# Shaping a minibinder against a tick lipocalin

The starting design is a 65-residue minibinder that lays two helices across the strands and loops of a putative lipocalin from Rhipicephalus.

Target sequence: MGAILTRPVSICEMKRFVNTSERIWTVKSTNPAHVSCLFDIKRSINQGFIIYNRTFYFGRRRSSVPLRGVFHTGDPSWMITTTLDRLPYSIESFLYTNWNCSCAVVKVLAINRGRIVYYDLRVRNSSVKFNIDLGCKRQFHWFAGLGKLIYTSKCQRILYVEK

Starting design: MSRSARRELELRREIRRVFERFFEARDDPDSSGAEADRLAERLKALFLEAAEVQARAEDDDDDDN

The two are predicted to dock like this:
Amino acid sequence: MGAILTRPVSICEMKRFVNTSERIWTVKSTNPAHVSCLFDIKRSINQGFIIYNRTFYFGRRRSSVPLRGVFHTGDPSWMITTTLDRLPYSIESFLYTNWNCSCAVVKVLAINRGRIVYYDLRVRNSSVKFNIDLGCKRQFHWFAGLGKLIYTSKCQRILYVEK
Amino acid sequence: MSRSARRELELRREIRRVFERFFEARDDPDSSGAEADRLAERLKALFLEAAEVQARAEDDDDDDN
């Protein structure tokens, strides 16, 4: 009984975490790329895959990439990401998701730019403005160390001028 | 071409081949999904090997070696 209670199972899983209309920010990352204000927005989801737009900034230059995440059916913790025309992009493994689906720690195997392995701390927009869950922060630190800040409060203002 | 560069090209070609088979399996209406899952595991292994090959290539390019 005690062992079950002392090893909490994530009640949020990858599919539930990504299945939101909220922007999902990458707050910290070990990705060596020099990007800021990176967020994902879901376009559609079904049992097999999610379609989403990933937006990020190099200084003031905005880039947005439409992506497909194809869910693994036997192991619900990871997906293969592709461009819409089915070219390989990365593999994303959700190592930790917190109890209320406000944040996640994701291991990324990127195929572009030399097959980099990196870790992201991803946080839903409603939680990024407040205290980020300690569990997600601890898990990110465990896998990734300090990482690099990608999100700051200025990122909310960039959404104003996106039009 | 160096040995690590040649292996990196081989892995890139293999990843593309396996990726095409992965989508063929996902698109197959008669499939249980087991073949697509097996191909997905193969892709993950190939991505990890590619990362390892790149790490070795960076060591080989060091003039101190």
């Amino acid at each position: 009984m005690g062992a079950i209670l002392t090893r909490p199972v994530s009640i949020c899983e990858m599919k539930r975490f990504v299945n939101t209309s909220e922007r999902i920010w990458t707050v910290k990352s070990t990705n060596p790329a020099h990007v800021s204000c990176l967020f994902d927005i879901k376009r559609s989801i079904n049992q097999g895959f999610i379609i989403y737009n990933r937006t990020f900034y190099f200084g003031r230059r905005r880039s947005s990439v439409p992506l497909r995440g194809v869910f693994h059916t036997g192991d619900p913790s990871w997906m293969i990401t592709t461009t819409l025309d089915r070219l390989p992009y990365s593999i994303e493994s959700f190592l930790y998701t917190n109890w209320n689906c406000s944040c996640a720690v994701v291991k990324v195997l990127a195929i572009n730019r030399g097959r980099i392995v990196y870790y992201d701390l991803r946080v839903r927009n409603s939680s990024v403005k407040f205290n980020i869950d300690l569990g997600c922060k601890r898990q990110f630190h465990w896998f990734a160390g300090l990482g690099k800040l990608i999100y700051t409060s200025k990122c909310q203002r960039i959404l104003y001028v996106e039009k | 071409m160096s040995r690590s560069a040649r292996r990196e090209l081989e892995l890139r070609r293999e990843i593309r081949r396996v990726f095409e088979r992965f989508f063929e399996a996902r698109d197959d209406p008669d499939s249980s999904g087991a073949e697509a899952d097996r191909l997905a595991e193969r892709l993950k292994a190939l991505f990890l090997e590619a990362a390892e090959v790149q790490a070795r290539a960076e060591d080989d390019d060091d003039d101190d070696n």

On helix 1, Phe19, Phe22 and Phe23 cover a patch around target Val70, Ile80 and Thr82. On helix 2, Asp37 hydrogen-bonds to the target loop at Thr73 and Gly74, while Phe47 rests against target Ile91, Leu109 and Ile111.

Every structure and outcome here is computed, with nothing measured in a lab. Each design is compared with the parent sequence, the best so far. Residues are the binder's unless marked as the target's.

## The helix 1 face and its neighbours

Problem: What comes of threonine in place of Phe23 and glutamine in place of Glu41? Phe23 contacts target Val70, Thr82 and Arg86; Glu41 hydrogen-bonds to target His72.

Solution: The design underperforms in silico. Thr23 hydrogen-bonds to target Arg86 but covers less surface, and Gln41 loses the histidine bond. Either loss could matter.

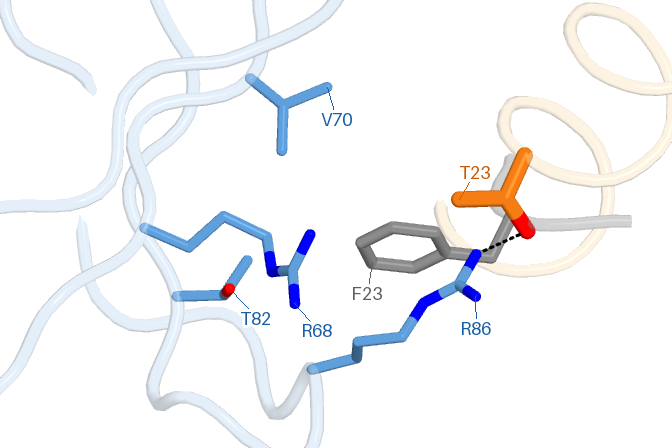
Threonine (orange) in place of Phe23 (gray), with target Arg68, Val70, Thr82 and Arg86 in blue. Dashes in these pictures mark polar contacts in a single prediction; the text counts only contacts that most of the models share.

Problem: What about proline in place of Phe22, glutamate in place of Phe23 and arginine in place of Leu48? Both rings touch target Val70; Leu48 meets target Leu109.

Solution: A far weaker binder is expected. It cannot be placed reliably, so contacts offer no explanation, though proline may disrupt helix 1.

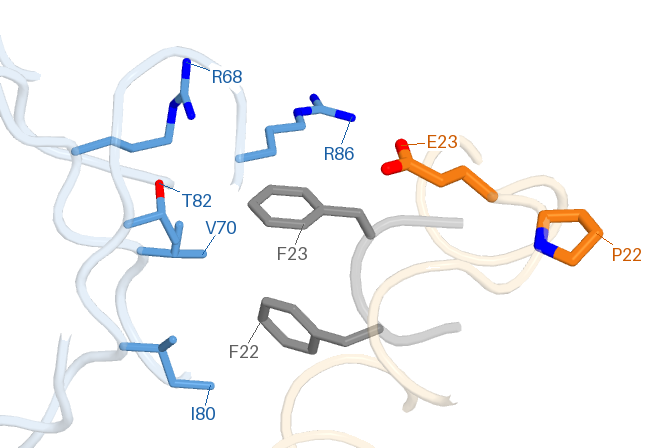
Glu23 and Pro22 laid onto the earlier design's pose, beside target Val70, Ile80 and Arg86.

Problem: Phe19 lies against target Ile80, Thr82, Arg86 and Pro88, beside Phe23's patch. What follows from leucine in place of Phe19 and alanine in place of Phe23?

Solution: This is expected to be a weaker binder. These positions no longer reach target Ile80 or Val70, suggesting that shrinking both uncovers too much nonpolar surface.

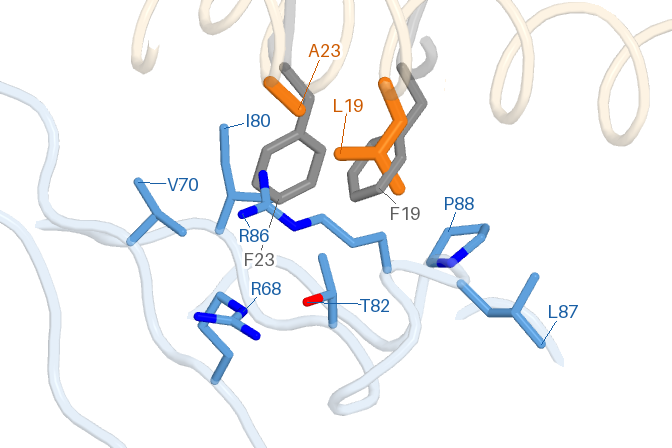
Leu19 and Ala23 with target Val70, Ile80, Arg86 and Pro88.

## Around the target's His72 loop

Problem: How does a design fare with tyrosine in place of Arg16, lysine in place of Ala36 and methionine in place of Ala40? Only Ala40 has a steady contact, with target Trp78.

Solution: It outperforms in silico and becomes the parent sequence. Tyr16 meets target Pro88 and Ile111, Met40 spreads over target Val70, Phe71, His72, Trp78 and Ile80, and Lys36 stays free. Added nonpolar burial probably helps, though no edit is isolated.

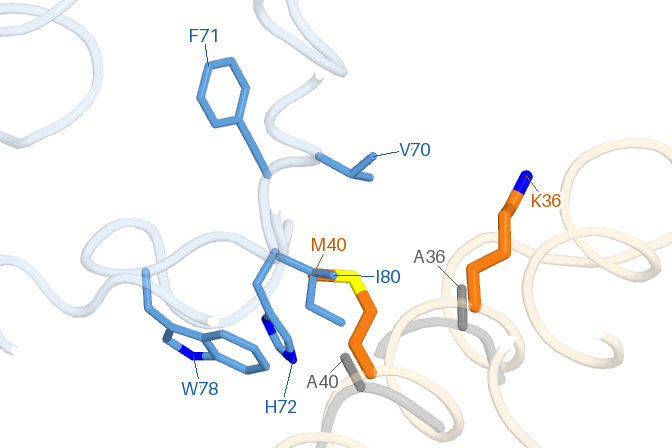
Met40 and Lys36 with target Val70, His72, Trp78 and Ile80.

Problem: Asp37 bonds to the backbone of target Thr73 and Gly74, and Glu58 pairs with target Arg115. What about glutamate in place of Asp37 and histidine in place of Glu58?

Solution: In silico, the pair underperforms. Glu37 still bonds to target Thr73's side chain, but the backbone bonds and the salt bridge disappear, either plausibly at a cost.

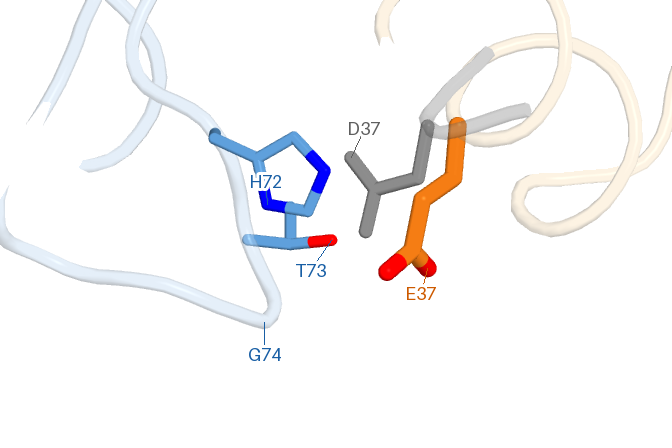
Glutamate in place of Asp37, with target His72, Thr73 and Gly74.

Problem: What if glutamate in place of loop-binding Asp37 comes with arginine in place of Gln54, which bonds to the backbone of target Gly114 and Ile116?

Solution: The design is expected to be a much weaker binder. Glu37 loses the backbone bond to target Thr73, and Arg54 only grazes target Gly114. Disturbing both ends of the interface may explain the large drop.

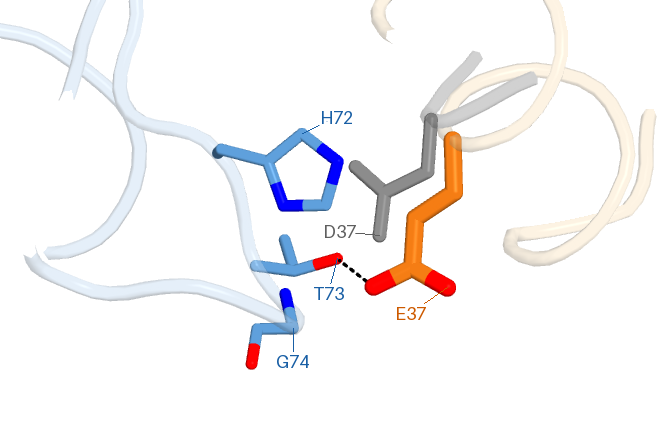
Target His72, Thr73 and Gly74 beside glutamate in place of Asp37.

## Around the target's Leu109 and Ile111

Problem: What happens with isoleucine in place of Glu8 and histidine in place of Arg12? Glu8 brushes target Ile116; Arg12 bonds to target Asn112's backbone.

Solution: Predicted binding holds level. Ile8 has no lasting partner, while His12 leans on target Ile111, perhaps offsetting the lost bond. The parent sequence stays.

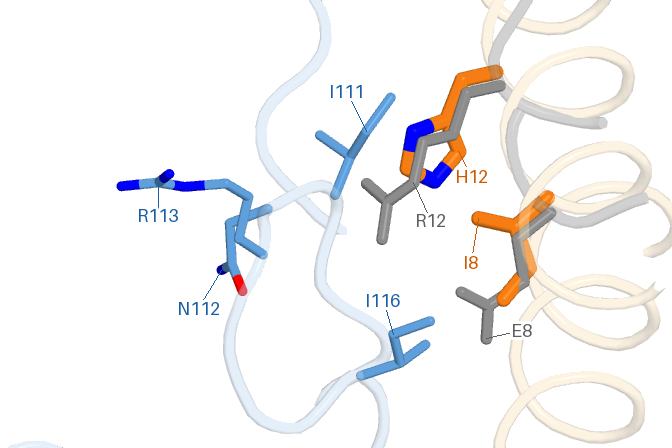
His12 and Ile8 with target Ile111, Asn112, Arg113 and Ile116.

Problem: Phe22 touches target Val70, and Leu48 target Leu109. How do tyrosine in place of Phe22 and glutamine in place of Leu48 fare?

Solution: Together they underperform in silico. Both contacts fade, and Lys44 leaves target Ile91. The added polarity may suit this nonpolar surface poorly, though neither edit can be singled out.

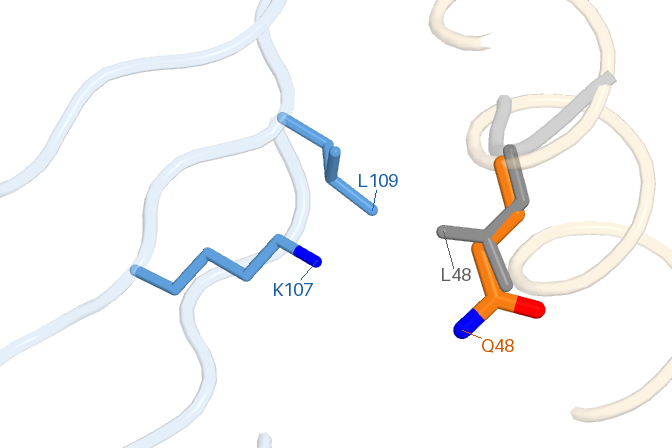
Glutamine in place of Leu48, with target Lys107 and Leu109.

Problem: What about valine in place of Lys44 and tyrosine in place of Phe47? Lys44 lies along target Trp78 and Ile91; Phe47 contacts target Ser90, Ile91, Leu109, Ala110 and Ile111.

Solution: This design underperforms heavily in silico. Most contacts persist, though Tyr47 loses target Ser90, so they explain little. Burying a hydroxyl may be costly, and valine favors helices less than lysine does.

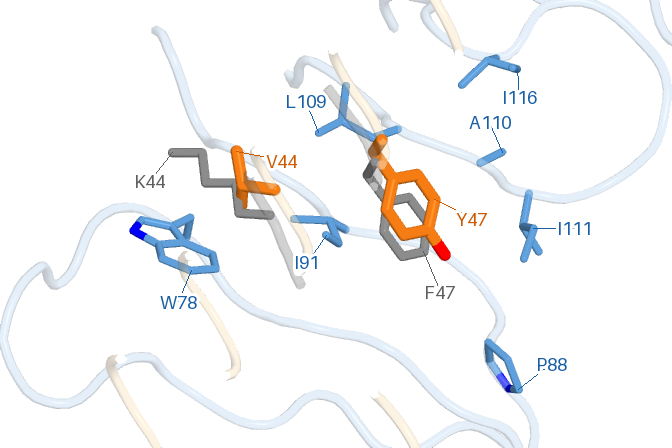
Tyr47 and Val44 with target Trp78, Ile91, Leu109 and Ile111.

Problem: Gly33 has no steady contact, and Ala50 skims target Ile116. What comes of aspartate in place of Gly33 and leucine in place of Ala50?

Solution: A stronger binder is expected, and both edits carry forward. Asp33 only brushes target Thr73, as Leu50 does target Ile116. Contacts leave the gain unexplained; a steadier helix 2 is one possibility.

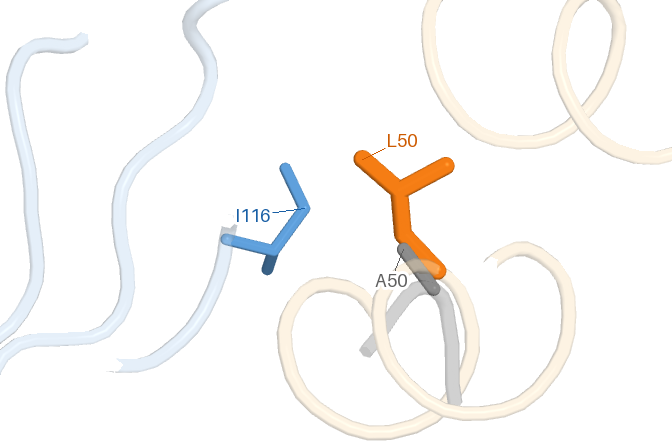
Leucine in place of Ala50, with target Ile116.

## Across the target's strands

Problem: What follows from histidine in place of Phe23, phenylalanine in place of Lys44 and glutamate in place of Leu48? The originals touch, respectively, target Thr82 and Arg86, Trp78 and Ile91, and Leu109.

Solution: The prediction hardly moves, and the edits are dropped. His23 bonds to target Arg86's backbone, and Phe44 reaches target Leu109 as Glu48 withdraws. Gains and losses may cancel.

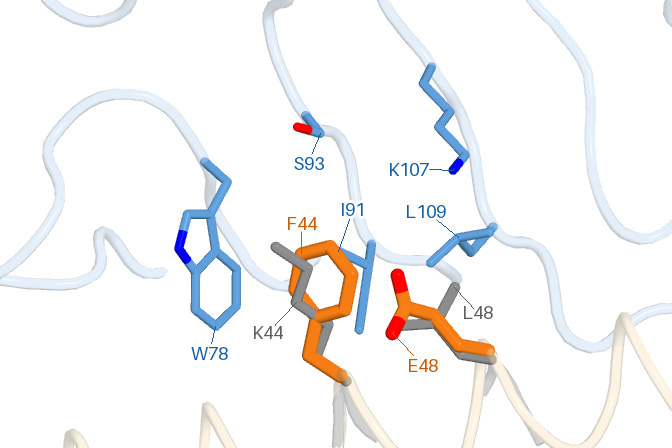
Phe44 and Glu48 with target Trp78, Ile91, Lys107 and Leu109.

Problem: Ile15 meets target Pro88 and Ile111, while Met40 sits among target Val70, Trp78 and Ile80. What about leucine in place of Ile15 and isoleucine in place of Met40?

Solution: Much weaker binding is expected. No dependable placement emerges to explain it. Since both edits stay nonpolar, shape probably matters at one or both sites.

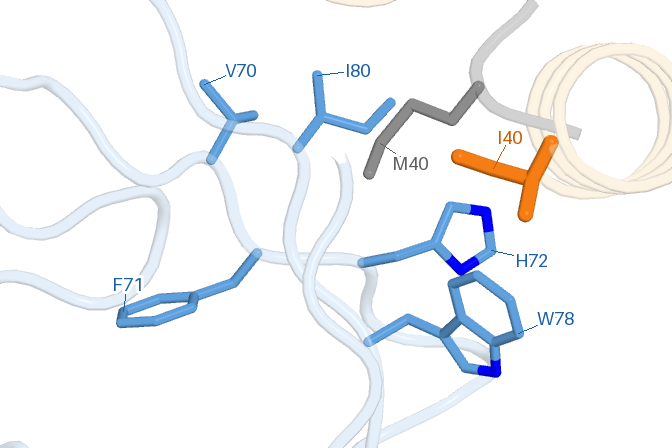
Isoleucine in place of Met40, with target Val70, His72, Trp78 and Ile80.

Problem: How do alanine in place of Phe19 and valine in place of Arg26 fare? Phe19 covers target Ile80, Thr82 and Pro88; Arg26 touches target Val70.

Solution: The design outperforms in silico and becomes the parent sequence. Ala19 keeps only target Pro88 and Val26 has no steady partner, but Phe23 gains target Arg68 and Met40 gains target Met79. Less bulk may let the helices settle, and removing positive charge near target arginines may help.

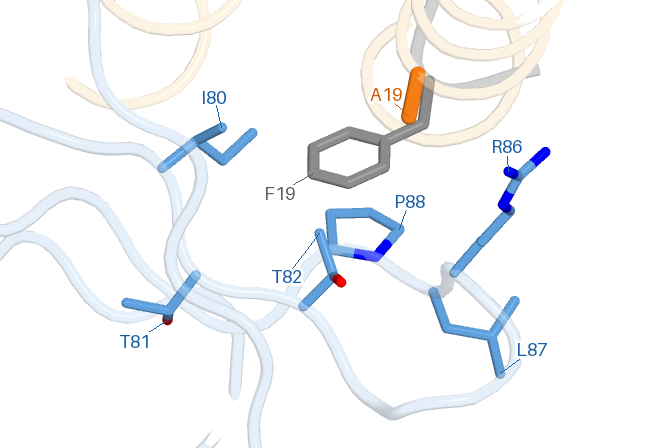
Alanine in place of Phe19, with target Ile80, Thr82 and Pro88.

## The edges of the interface

Problem: Leu9 has no steady contact, and Phe23 now touches target Arg68, Thr82 and Arg86. What about glutamate in place of Leu9 and leucine in place of Phe23?

Solution: It ties in silico with the parent sequence, which stays. Glu9 grazes target Arg113. Leu23 loses only target Arg68, which forms a possibly compensating salt bridge with the binder's Asp27.

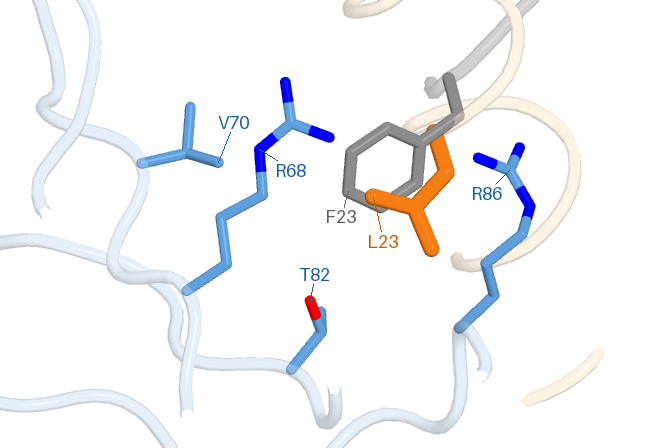
Leucine in place of Phe23, with target Arg68, Thr82 and Arg86.

Problem: What if leucine in place of Phe23, on that same patch, accompanies glutamate in place of Asp60, which lacks a target partner?

Solution: Expected binding is about the same, and neither edit is kept. Glu60 stays free, and Leu23 holds target Thr82 and Arg86, suggesting that a ring is dispensable here.

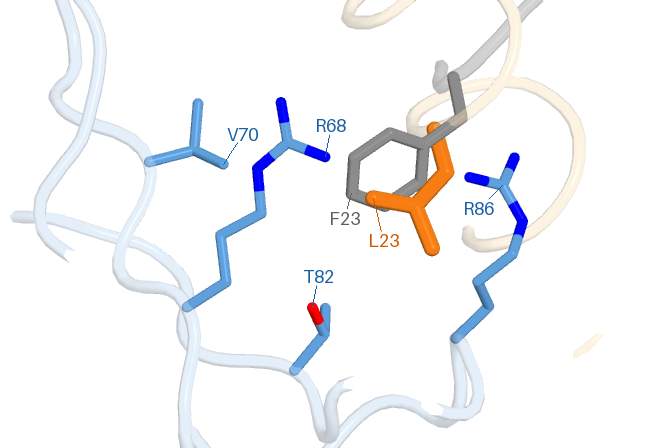
Target Arg68, Val70, Thr82 and Arg86 around leucine in place of Phe23.

Problem: Ala25 sits off the interface, and Leu48 rests on target Leu109. What comes of valine in place of Ala25 and glutamate in place of Leu48?

Solution: Little changes in silico, so the parent sequence remains. Val25 finds no partner and Glu48 scarcely reaches target Leu109, implying that this contact is expendable in this setting.

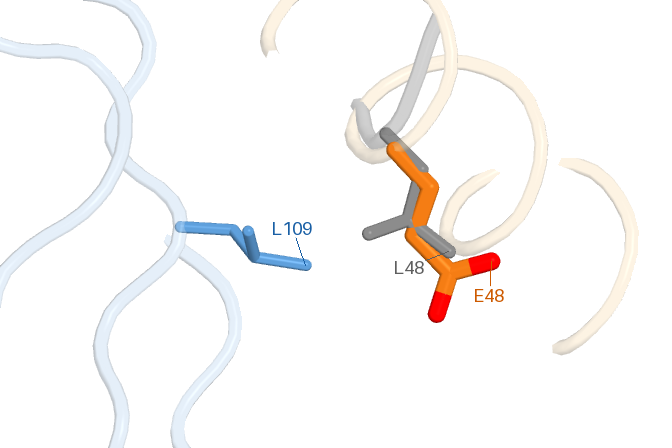
Glutamate in place of Leu48, with target Leu109.

Problem: How does leucine in place of Phe23 fare with alanine in place of Glu24? Phe23 spans target Arg68, Thr82 and Arg86; Glu24 has no lasting contact.

Solution: The design performs comparably in silico and is not adopted. Ala24 skims target Arg86, and Asp27 again pairs with target Arg68, perhaps making up for Leu23's shorter reach.

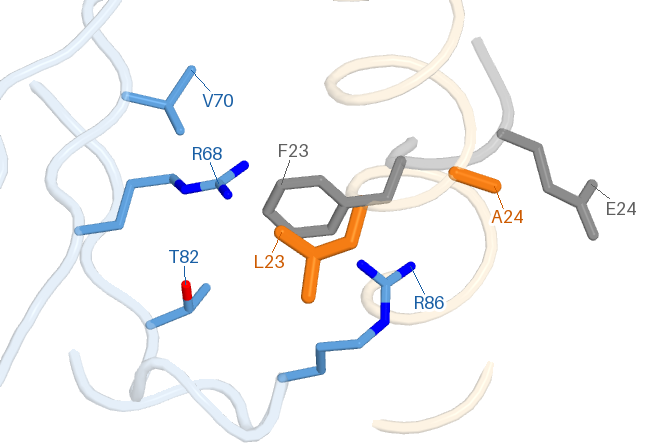
Leu23 and Ala24 with target Arg68, Thr82 and Arg86.

Problem: What about leucine in place of Phe22, glutamate in place of Asp37 and arginine in place of Glu58? Phe22 touches target Val70, Asp37 grips the target's Thr73 loop, and Glu58 is now unpaired.

Solution: A far weaker binder is expected. Leu22 leaves target Val70, Glu37 loses the backbone bond to target Thr73, and Arg58 merely brushes target Gly114. The lost packing and altered loop bonding are plausible causes.

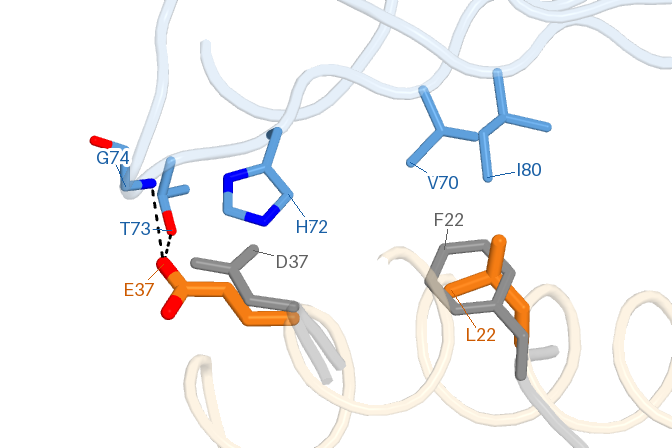
Glu37 and Leu22 with target Val70, Thr73, Gly74 and Ile80.

## The whole interface

The best design far outperforms the start in silico. It carries Tyr16, Ala19, Val26, Asp33, Lys36, Met40 and Leu50.

Final design: MSRSARRELELRREIYRVAERFFEAVDDPDSSDAEKDRLMERLKALFLELAEVQARAEDDDDDDN

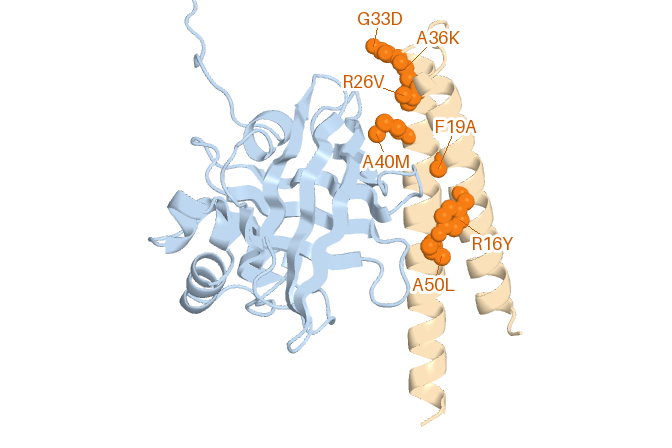
The final complex, with the target pale blue, the binder pale orange and side chains that differ from the start as orange spheres.

The predictions favor a well-fitted nonpolar core: flexible Met40 among target Val70, Trp78 and Ile80, Phe47 against target Ile91, Leu109 and Ile111, Ile15 and Tyr16 over target Pro88, and Phe22 on target Val70. Beside that core they favor short, polar Asp37 bonding to the backbone of target Thr73 and Gly74, with Gln54 near target Ile116. Since edits always come in groups, these individual roles are inferences.

Other positions look more forgiving. In the combinations tried, position 19 accepts alanine, position 23 leucine or histidine, and position 48 glutamate, while position 26 needs no positive charge.

The predictions argue against glutamate at 37 and replacements for Phe22, which appear only in designs that underperform. They also disfavor leucine at 15 with isoleucine at 40, and valine at 44 with tyrosine at 47: this surface seems to need the right side-chain shape as well as nonpolar chemistry.